Student: A tyrosine on one of the target's helices meets four side chains of our starting design, a 69-residue minibinder. The target is a chemotaxis phosphatase CheX-like domain-containing protein from Eubacteriales, possibly just one domain of it.

Target: MEMDMVSKAFEQAFVSVSQKLLGLQLQRRKQDNGIFLQQPVRQIMICTSGYLRMEIICDMPESMVLQIVSKMYGGGLPPDEQIPLYIKEYINIVCGHGVSSLNNTLKKVSRLSVPFYQSEIRHEDVMKEQMDVIFDTEIGTMQVELHYSGVE

Starting binder: MSVSEEDIKELEDIAIAVKGGTFDVNDKDVLEELLEVVEEIEEEVDDDDEEIEEIELVKRMLKFRLKVA

Backbone model:
């Protein structure tokens, strides 16, 4: 499996969904020259199962999380306890599009896990390969870590 | 049109799935049908009913998916 094909599918999903859902323009950075994310950083993880076995970890400054959630909420913020729900839904929608695109291209079925936020994140397998996709946006810079353990 | 017990159960099932991250409906026609059911429930619920917050959450989540469907 070429990780370039996988990273392209998720790049396109992030770019397309972010524009349609949020009006947010994501530009993939060509070079990974010492990435620095504004602290504090929040993590959301979602896994694939079935044909592809991956962990997808999105690293975002808290300020970006709040701005994304605010855009989804229609301005302002939902109650604090609901913020993880909105950011998880954003990641769920993006990664659902990415997996759907890969399923169509590969003619194999992979499915998403539920998303996990911060302390909910658990790593069960040793991943063989990692590729990072970095997006620069008008509201900050975020990183998507694509961890790959294999295919079936 | 009156809201059935089946419709209320469907709203509750969607809300559980949304909150748990297991909601996986992405087909545009299905999402539109679900939204119609939720909107019918909303019409019969009083503005101060405790279900209003849940209805609003479910509506938002369905609309997010419709925007990108």
């Amino acid at each position: 499996m070429e990780m370039d094909m996988v990273s392209k599918a998720f790049e396109q999903a992030f770019v397309s969904v972010s524009q349609k859902l949020l009006g947010l323009q994501l530009q993939r950075r060509k070079q990974d020259n010492g990435i620095f994310l504004q602290q504090p950083v929040r993590q959301i993880m979602i896994c694939t199962s079935g044909y592809l076995r991956m962990e997808i970890i999105c690293d975002m400054p808290e300020s970006m999380v709040l701005q994304i959630v605010s855009k989804m909420y229609g301005g302002g913020l939902p109650p604090d306890e609901q913020i993880p729900l909105y950011i998880k839904e954003y990641i769920n929608i993006v990664c659902g599009h990415g997996v759907s695109s890969l399923n169509n291209t590969l003619k194999k079925v992979s499915r998403l896990s539920v998303p996990f936020y911060q302390s909910e994140i658990r790593h069960e397998d040793v991943m063989k390969e990692q590729m990072d996709v970095i997006f620069d946006t008008e509201i900050g810079t975020m990183q998507v870590e694509l961890h790959y353990s294999g295919v079936e | 049109m009156s809201v059935s017990e089946e419709d209320i159960k469907e709203l509750e099932d969607i809300a559980i799935a949304v909150k748990g991250g297991t909601f996986d409906v992405n087909d545009k026609d299905v999402l539109e049908e679900l939204l119609e059911v939720v909107e019918e429930i909303e019409e019969e619920v009083d503005d101060d009913d405790e279900e209003i917050e849940e209805i609003e959450l479910v509506k938002r989540m369905l609309k997010f998916r419709l925007k990108v469907a």

Tutor: That tyrosine is the target's Y86, contacted by L57, R60, M61 and F64 from the binder's third helix. Every structure and outcome we discuss is computed, not measured.

Student: Binder K67, on helix 3, rests against target L21. How do you rate K67I?

Tutor: Most likely neutral for predicted binding. Isoleucine keeps L21 and adds target K20, without apparent benefit. The starting design remains the parent sequence, our best so far.

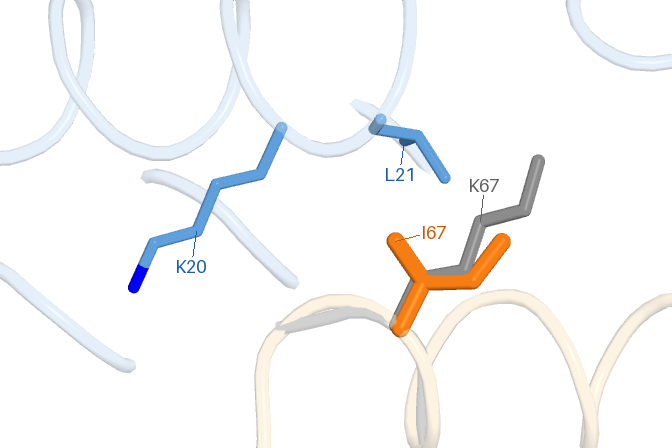
K67I beside target K20 and L21, with the old side chain gray, the new one orange and target residues blue. Each close-up shows one of several predicted models, with close polar atoms joined by dashes; the text follows the consensus of the predictions, so the two can differ.

Student: Binder F64 touches target L21, M72 and Y86. Does F64V outperform the parent sequence?

Tutor: Yes, it is predicted to, and it becomes the parent sequence. Valine keeps L21 and M72 but gives up Y86. Binder L57 gains target Q82 and binder E53 nears target E81, while binder R65 and V68 lose target I93 and V17, respectively. A smaller side chain may let the helix settle more comfortably.

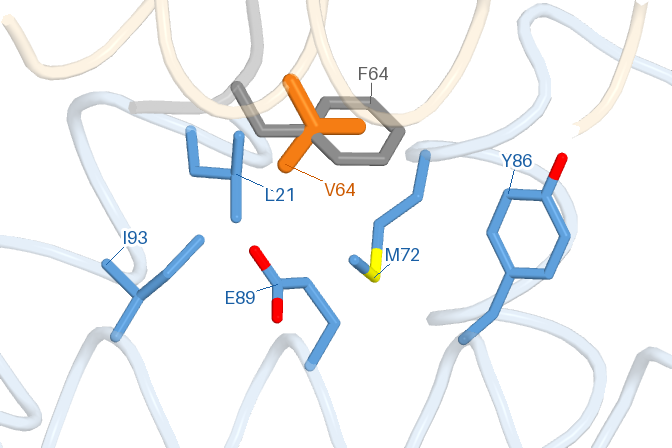
F64V with target L21, M72, Y86, E89 and I93.

Student: V64 now sits against target L21 and M72. Is V64M a stronger binder?

Tutor: No, it is predicted to be weaker. Methionine touches the same pair, but the shifts at binder E53, L57 and R65 reverse. Like phenylalanine, it may be too long for this spot.

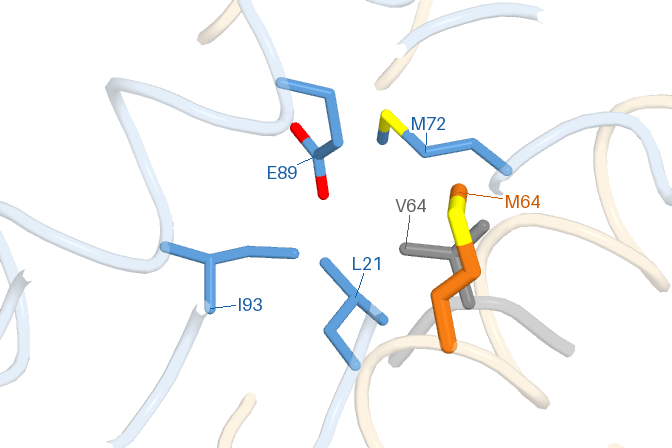
V64M with target L21, M72, E89 and I93.

Student: Binder E53, on helix 3, lies close to another negative charge, target E81. What about E53Y?

Tutor: Probably harmful, by the predictions. Tyrosine removes the like-charge pairing, touches target P79 and makes a backbone hydrogen bond with target Q82. That all sounds favorable, so the contacts don't explain the loss.

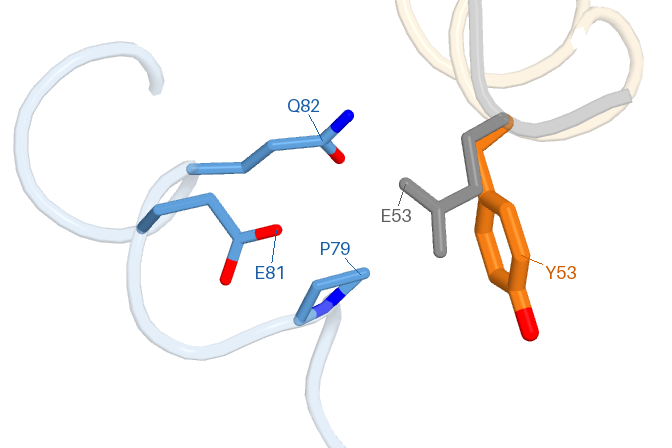
E53Y with target P79, E81 and Q82.

Student: Binder K19, on helix 1, only grazes target L85. Does K19D beat the parent sequence?

Tutor: No, it underperforms in the model. Aspartate grazes L85 too, so direct contacts offer no explanation.

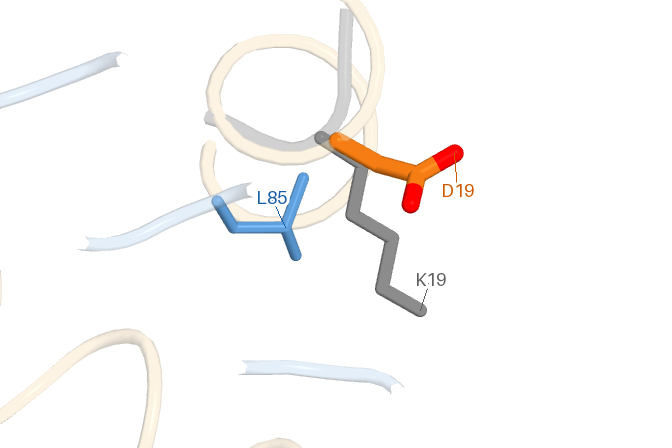
K19D beside target L85.

Student: Is binding stronger if that same lysine by L85 is replaced with a neutral residue, in K19Q?

Tutor: No, it is expected to be far weaker. Glutamine brushes target L85 and P115. It does worse than negatively charged aspartate, so charge alone can't account for the pattern.

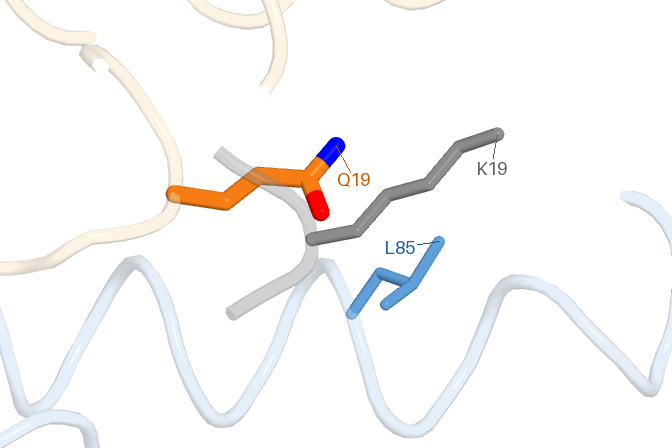
K19Q beside target L85, with the old binder laid onto the new pose.

Student: Binder G20, also on helix 1, has marginal contact with target V114. How would you rate G20P?

Tutor: Very harmful to predicted binding. Proline meets target K88, E89 and P115, binder G21 hydrogen-bonds to target N92, and binder F23 reaches target G96 and H97. But binder L57 loses Q82 and M61 loses L85. Proline's rigid backbone may distort the end of helix 1 and disturb how helix 3 sits.

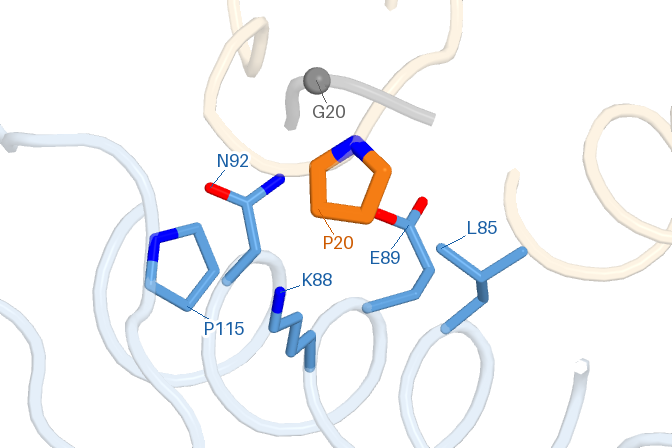
G20P with target L85, K88, E89, N92 and P115.

Student: Binder L57 lies against target Q82, L85 and Y86. Does L57F outperform the parent sequence?

Tutor: No, they are predicted to perform alike, so leucine stays. The ring keeps all three partners. The binder gains the G21 bond to N92 and the R65 contact with I93, while M61 loses L85. Either hydrophobic residue seems to serve.

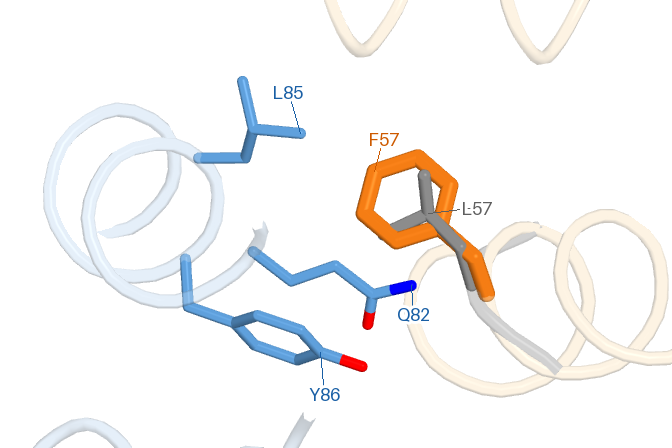
L57F with target Q82, L85 and Y86.

Student: Binder M61 spans target L85, Y86 and E89. Is M61H a stronger binder?

Tutor: No, the model makes it weaker. Histidine keeps Y86 and E89 but loses L85. A polar ring probably covers this largely hydrophobic patch less well.

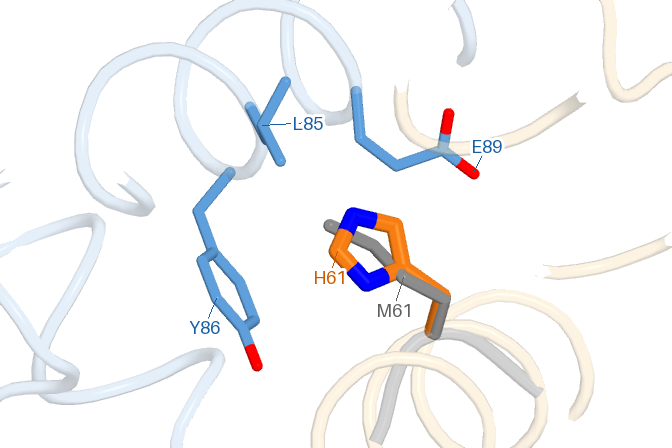
M61H with target L85, Y86 and E89.

Student: Binder R65 forms a salt bridge with target E89. What is your rating of R65N?

Tutor: Most likely very harmful: the prediction no longer places the binder with any confidence. There are no reliable new contacts to read, but short, uncharged asparagine cannot replace that salt bridge.

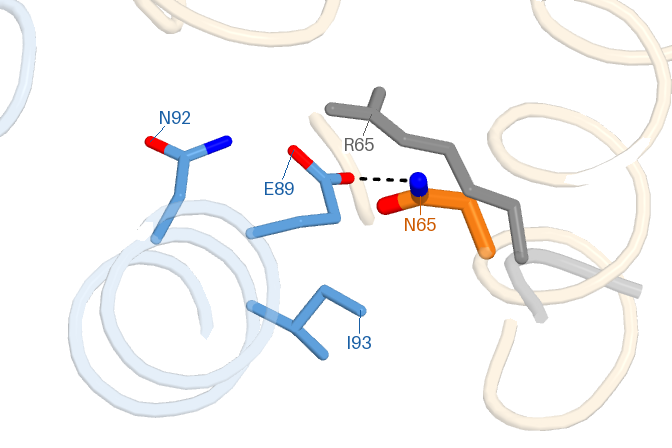
R65N with target E89, N92 and I93.

Student: Back at V64, which touches target L21 and M72, does V64T outperform the parent sequence?

Tutor: No, it is predicted to underperform. Threonine keeps L21 but loses M72, although binder E53 picks up target P79 and Q82, and binder E56 picks up target Y73. It has nearly valine's shape, so its hydroxyl is the likely problem among these nonpolar neighbors.

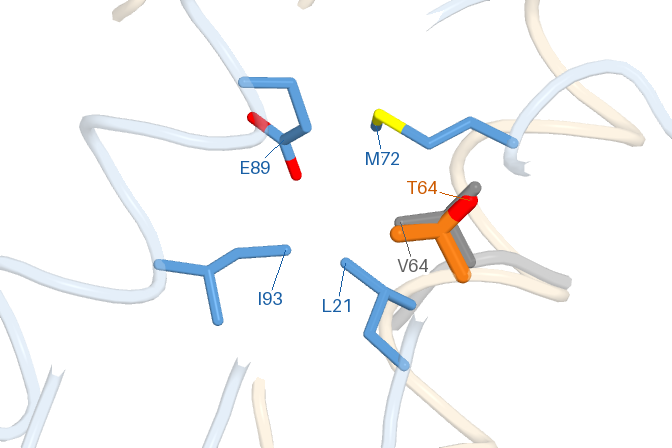
V64T with target L21, M72, E89 and I93.

Student: M61 still covers target L85, Y86 and E89. Does M61F bind more strongly?

Tutor: Yes, it is computed to be stronger, and the parent sequence now carries F64V+M61F. Phenylalanine keeps all three partners, while binder G21 bonds to N92 and R65 regains I93. A broad nonpolar ring plausibly covers the patch better than flexible methionine or polar histidine.

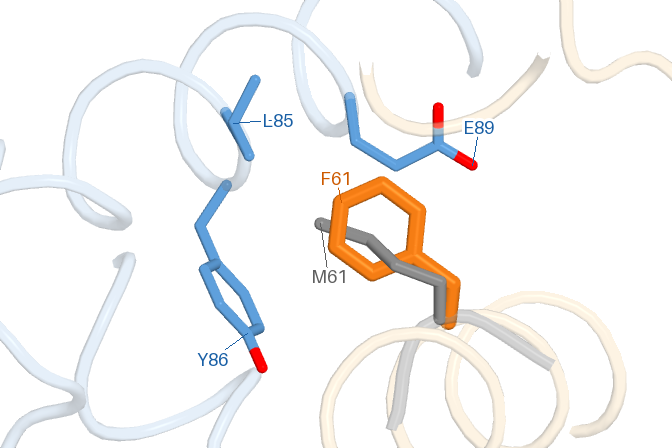
M61F with target L85, Y86 and E89.

Student: Binder D13, on helix 1, has no lasting contact with the target. How does D13E rate?

Tutor: Most likely neutral in the predictions, so it isn't kept. Glutamate makes no consistent contact either, and the charge is unchanged.

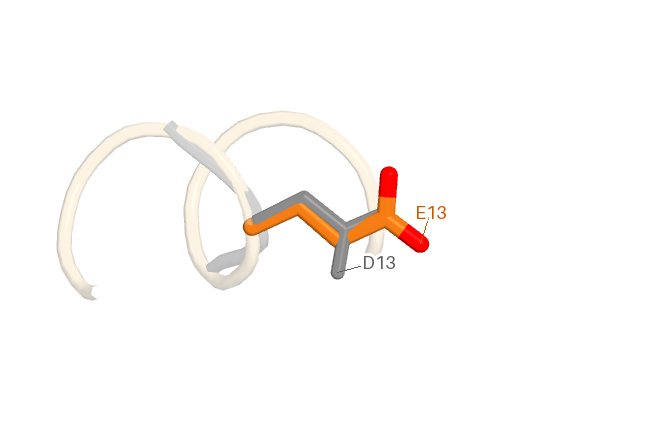
D13E, with no target residue near enough to draw.

Student: K19 still just brushes target L85. Does K19Q outperform this new parent sequence?

Tutor: No, its predicted binding is again far worse. Glutamine makes a backbone hydrogen bond with target N92 as binder G21 loses its own. Binder F23 meets target S100, and E53 moves away from E81. Lysine may help hold this region in position, though its slight contact doesn't show how.

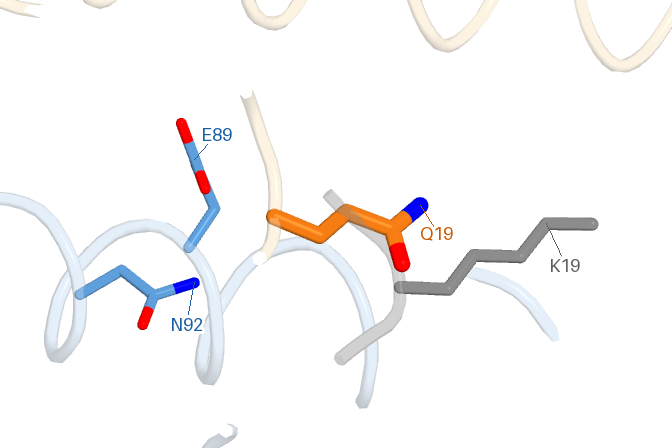
K19Q with target E89 and N92, the old binder laid onto the new pose.

Student: Binder R60 lies along target M72, Y73 and Y86 and hydrogen-bonds to the Y73 backbone. Is R60S a stronger binder?

Tutor: No, it is expected to bind about as well, and arginine stays. Serine touches only Y86, and hydrogen-bonds to it. Binder G21 loses N92 and R65 loses I93. The new bond may compensate, or arginine's contacts may be worth less than they look.

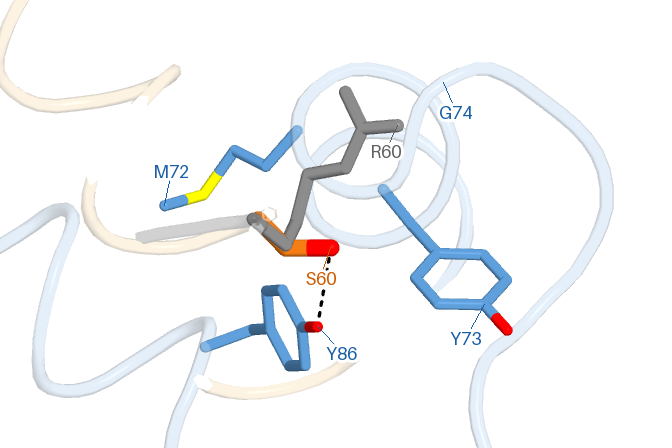
R60S with target M72, Y73, G74 and Y86.

Student: K67 still leans on target L21. How do you rate K67S?

Tutor: Predicted neutral, so the parent sequence is unchanged. Serine only skims target K20 and L21. With lysine, isoleucine and serine all tolerated, this position probably contributes little.

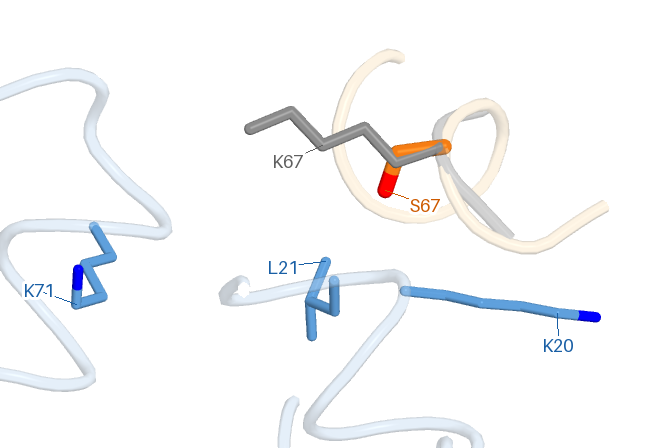
K67S with target K20, L21 and K71.

Student: R65 now has both its salt bridge to target E89 and contact with I93. Does R65Y outperform the parent sequence?

Tutor: No, it underperforms in the prediction. Tyrosine touches both and hydrogen-bonds to E89. Binder V68 gains I93, while G21 loses N92. A neutral hydrogen bond seems only a partial substitute for the charge pair, which also fits the result with asparagine.

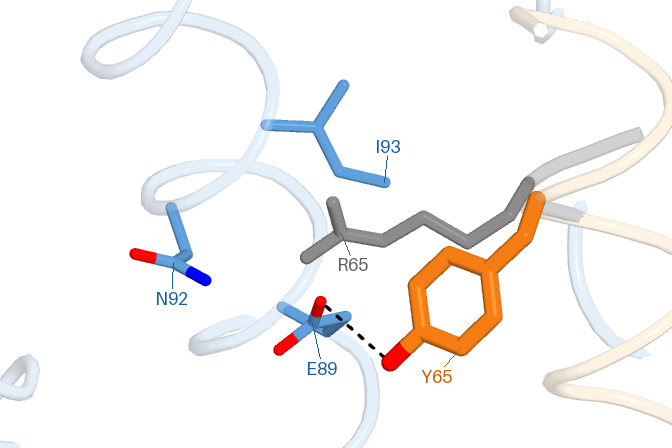
R65Y with target E89, N92 and I93.

Student: Return to R60, against target M72, Y73 and Y86. Is R60W a stronger binder?

Tutor: No, it is predicted to be far weaker, and no dependable binding arrangement emerges. Since serine is tolerated, tryptophan's rigid bulk is a likelier cause than the lost charge.

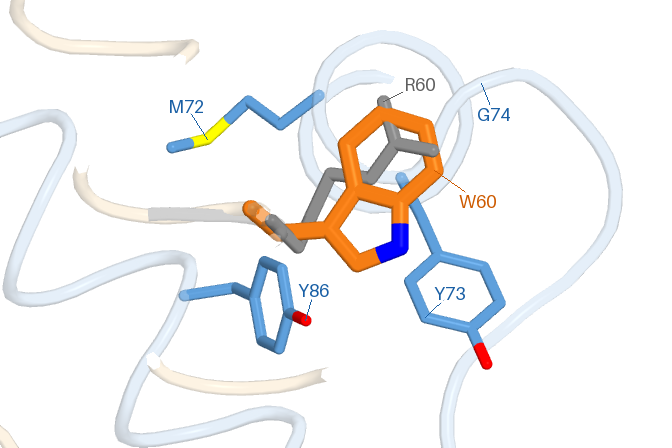
R60W with target M72, Y73, G74 and Y86.

Student: And how does R60Y rate, replacing the arginine that bonds to the backbone of target Y73?

Tutor: Very harmful, according to the model. Tyrosine touches Y73 and Y86 and bonds to the M72 backbone instead, while binder G21 loses N92. This space seems to accept a small or flexible side chain much better than an aromatic ring.

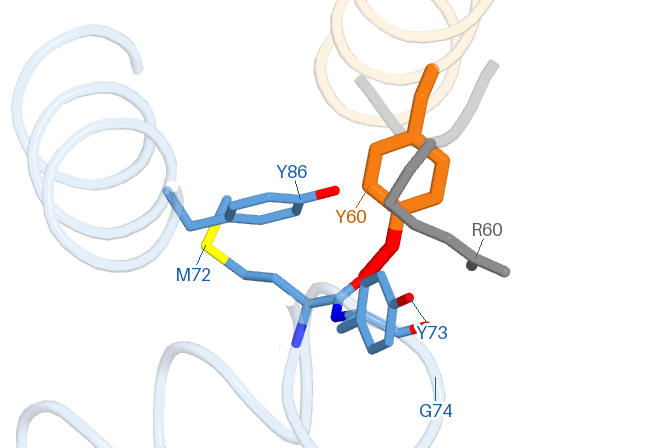
R60Y with target M72, Y73, G74 and Y86.

Student: Which design comes out best overall?

Tutor: F64V+M61F. It is predicted to bind far better than the starting design, and its modelled interface is confident.

Final binder: MSVSEEDIKELEDIAIAVKGGTFDVNDKDVLEELLEVVEEIEEEVDDDDEEIEEIELVKRFLKVRLKVA

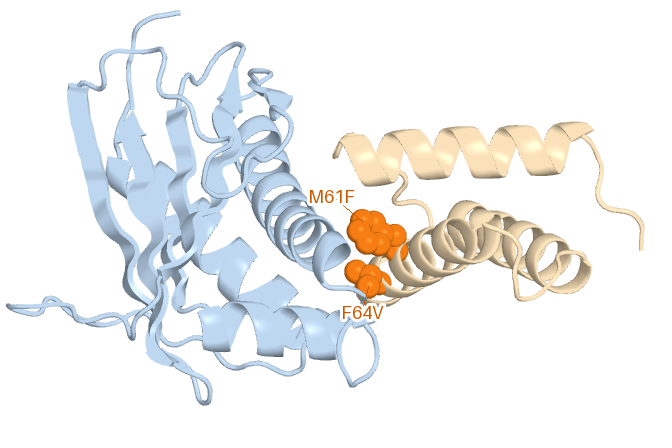
The final complex, with the target pale blue, the binder pale orange and the side chains changed by F64V+M61F as orange spheres.

Student: So what does this target want from a binder?

Tutor: The predictions favor a helix whose nonpolar side chains are sized to each spot. Binder position 61 does best with phenylalanine over target L85, Y86 and E89, and position 64 with small, nonpolar valine against target L21 and M72. Position 57 takes leucine or phenylalanine beside L85 and Y86, and position 65 favors arginine paired with target E89. Binder V68, against target K20 and L21, and the G21 backbone bond to target N92 round out the interface, though neither residue is varied here.

Position 60 accepts arginine or serine, and 67 is permissive. The predictions argue against large aromatics at 60, longer or polar residues at 64, histidine at 61, losing the charge at 65 and proline at 20. They also favor keeping binder K19 and E53, even though their contacts don't reveal why.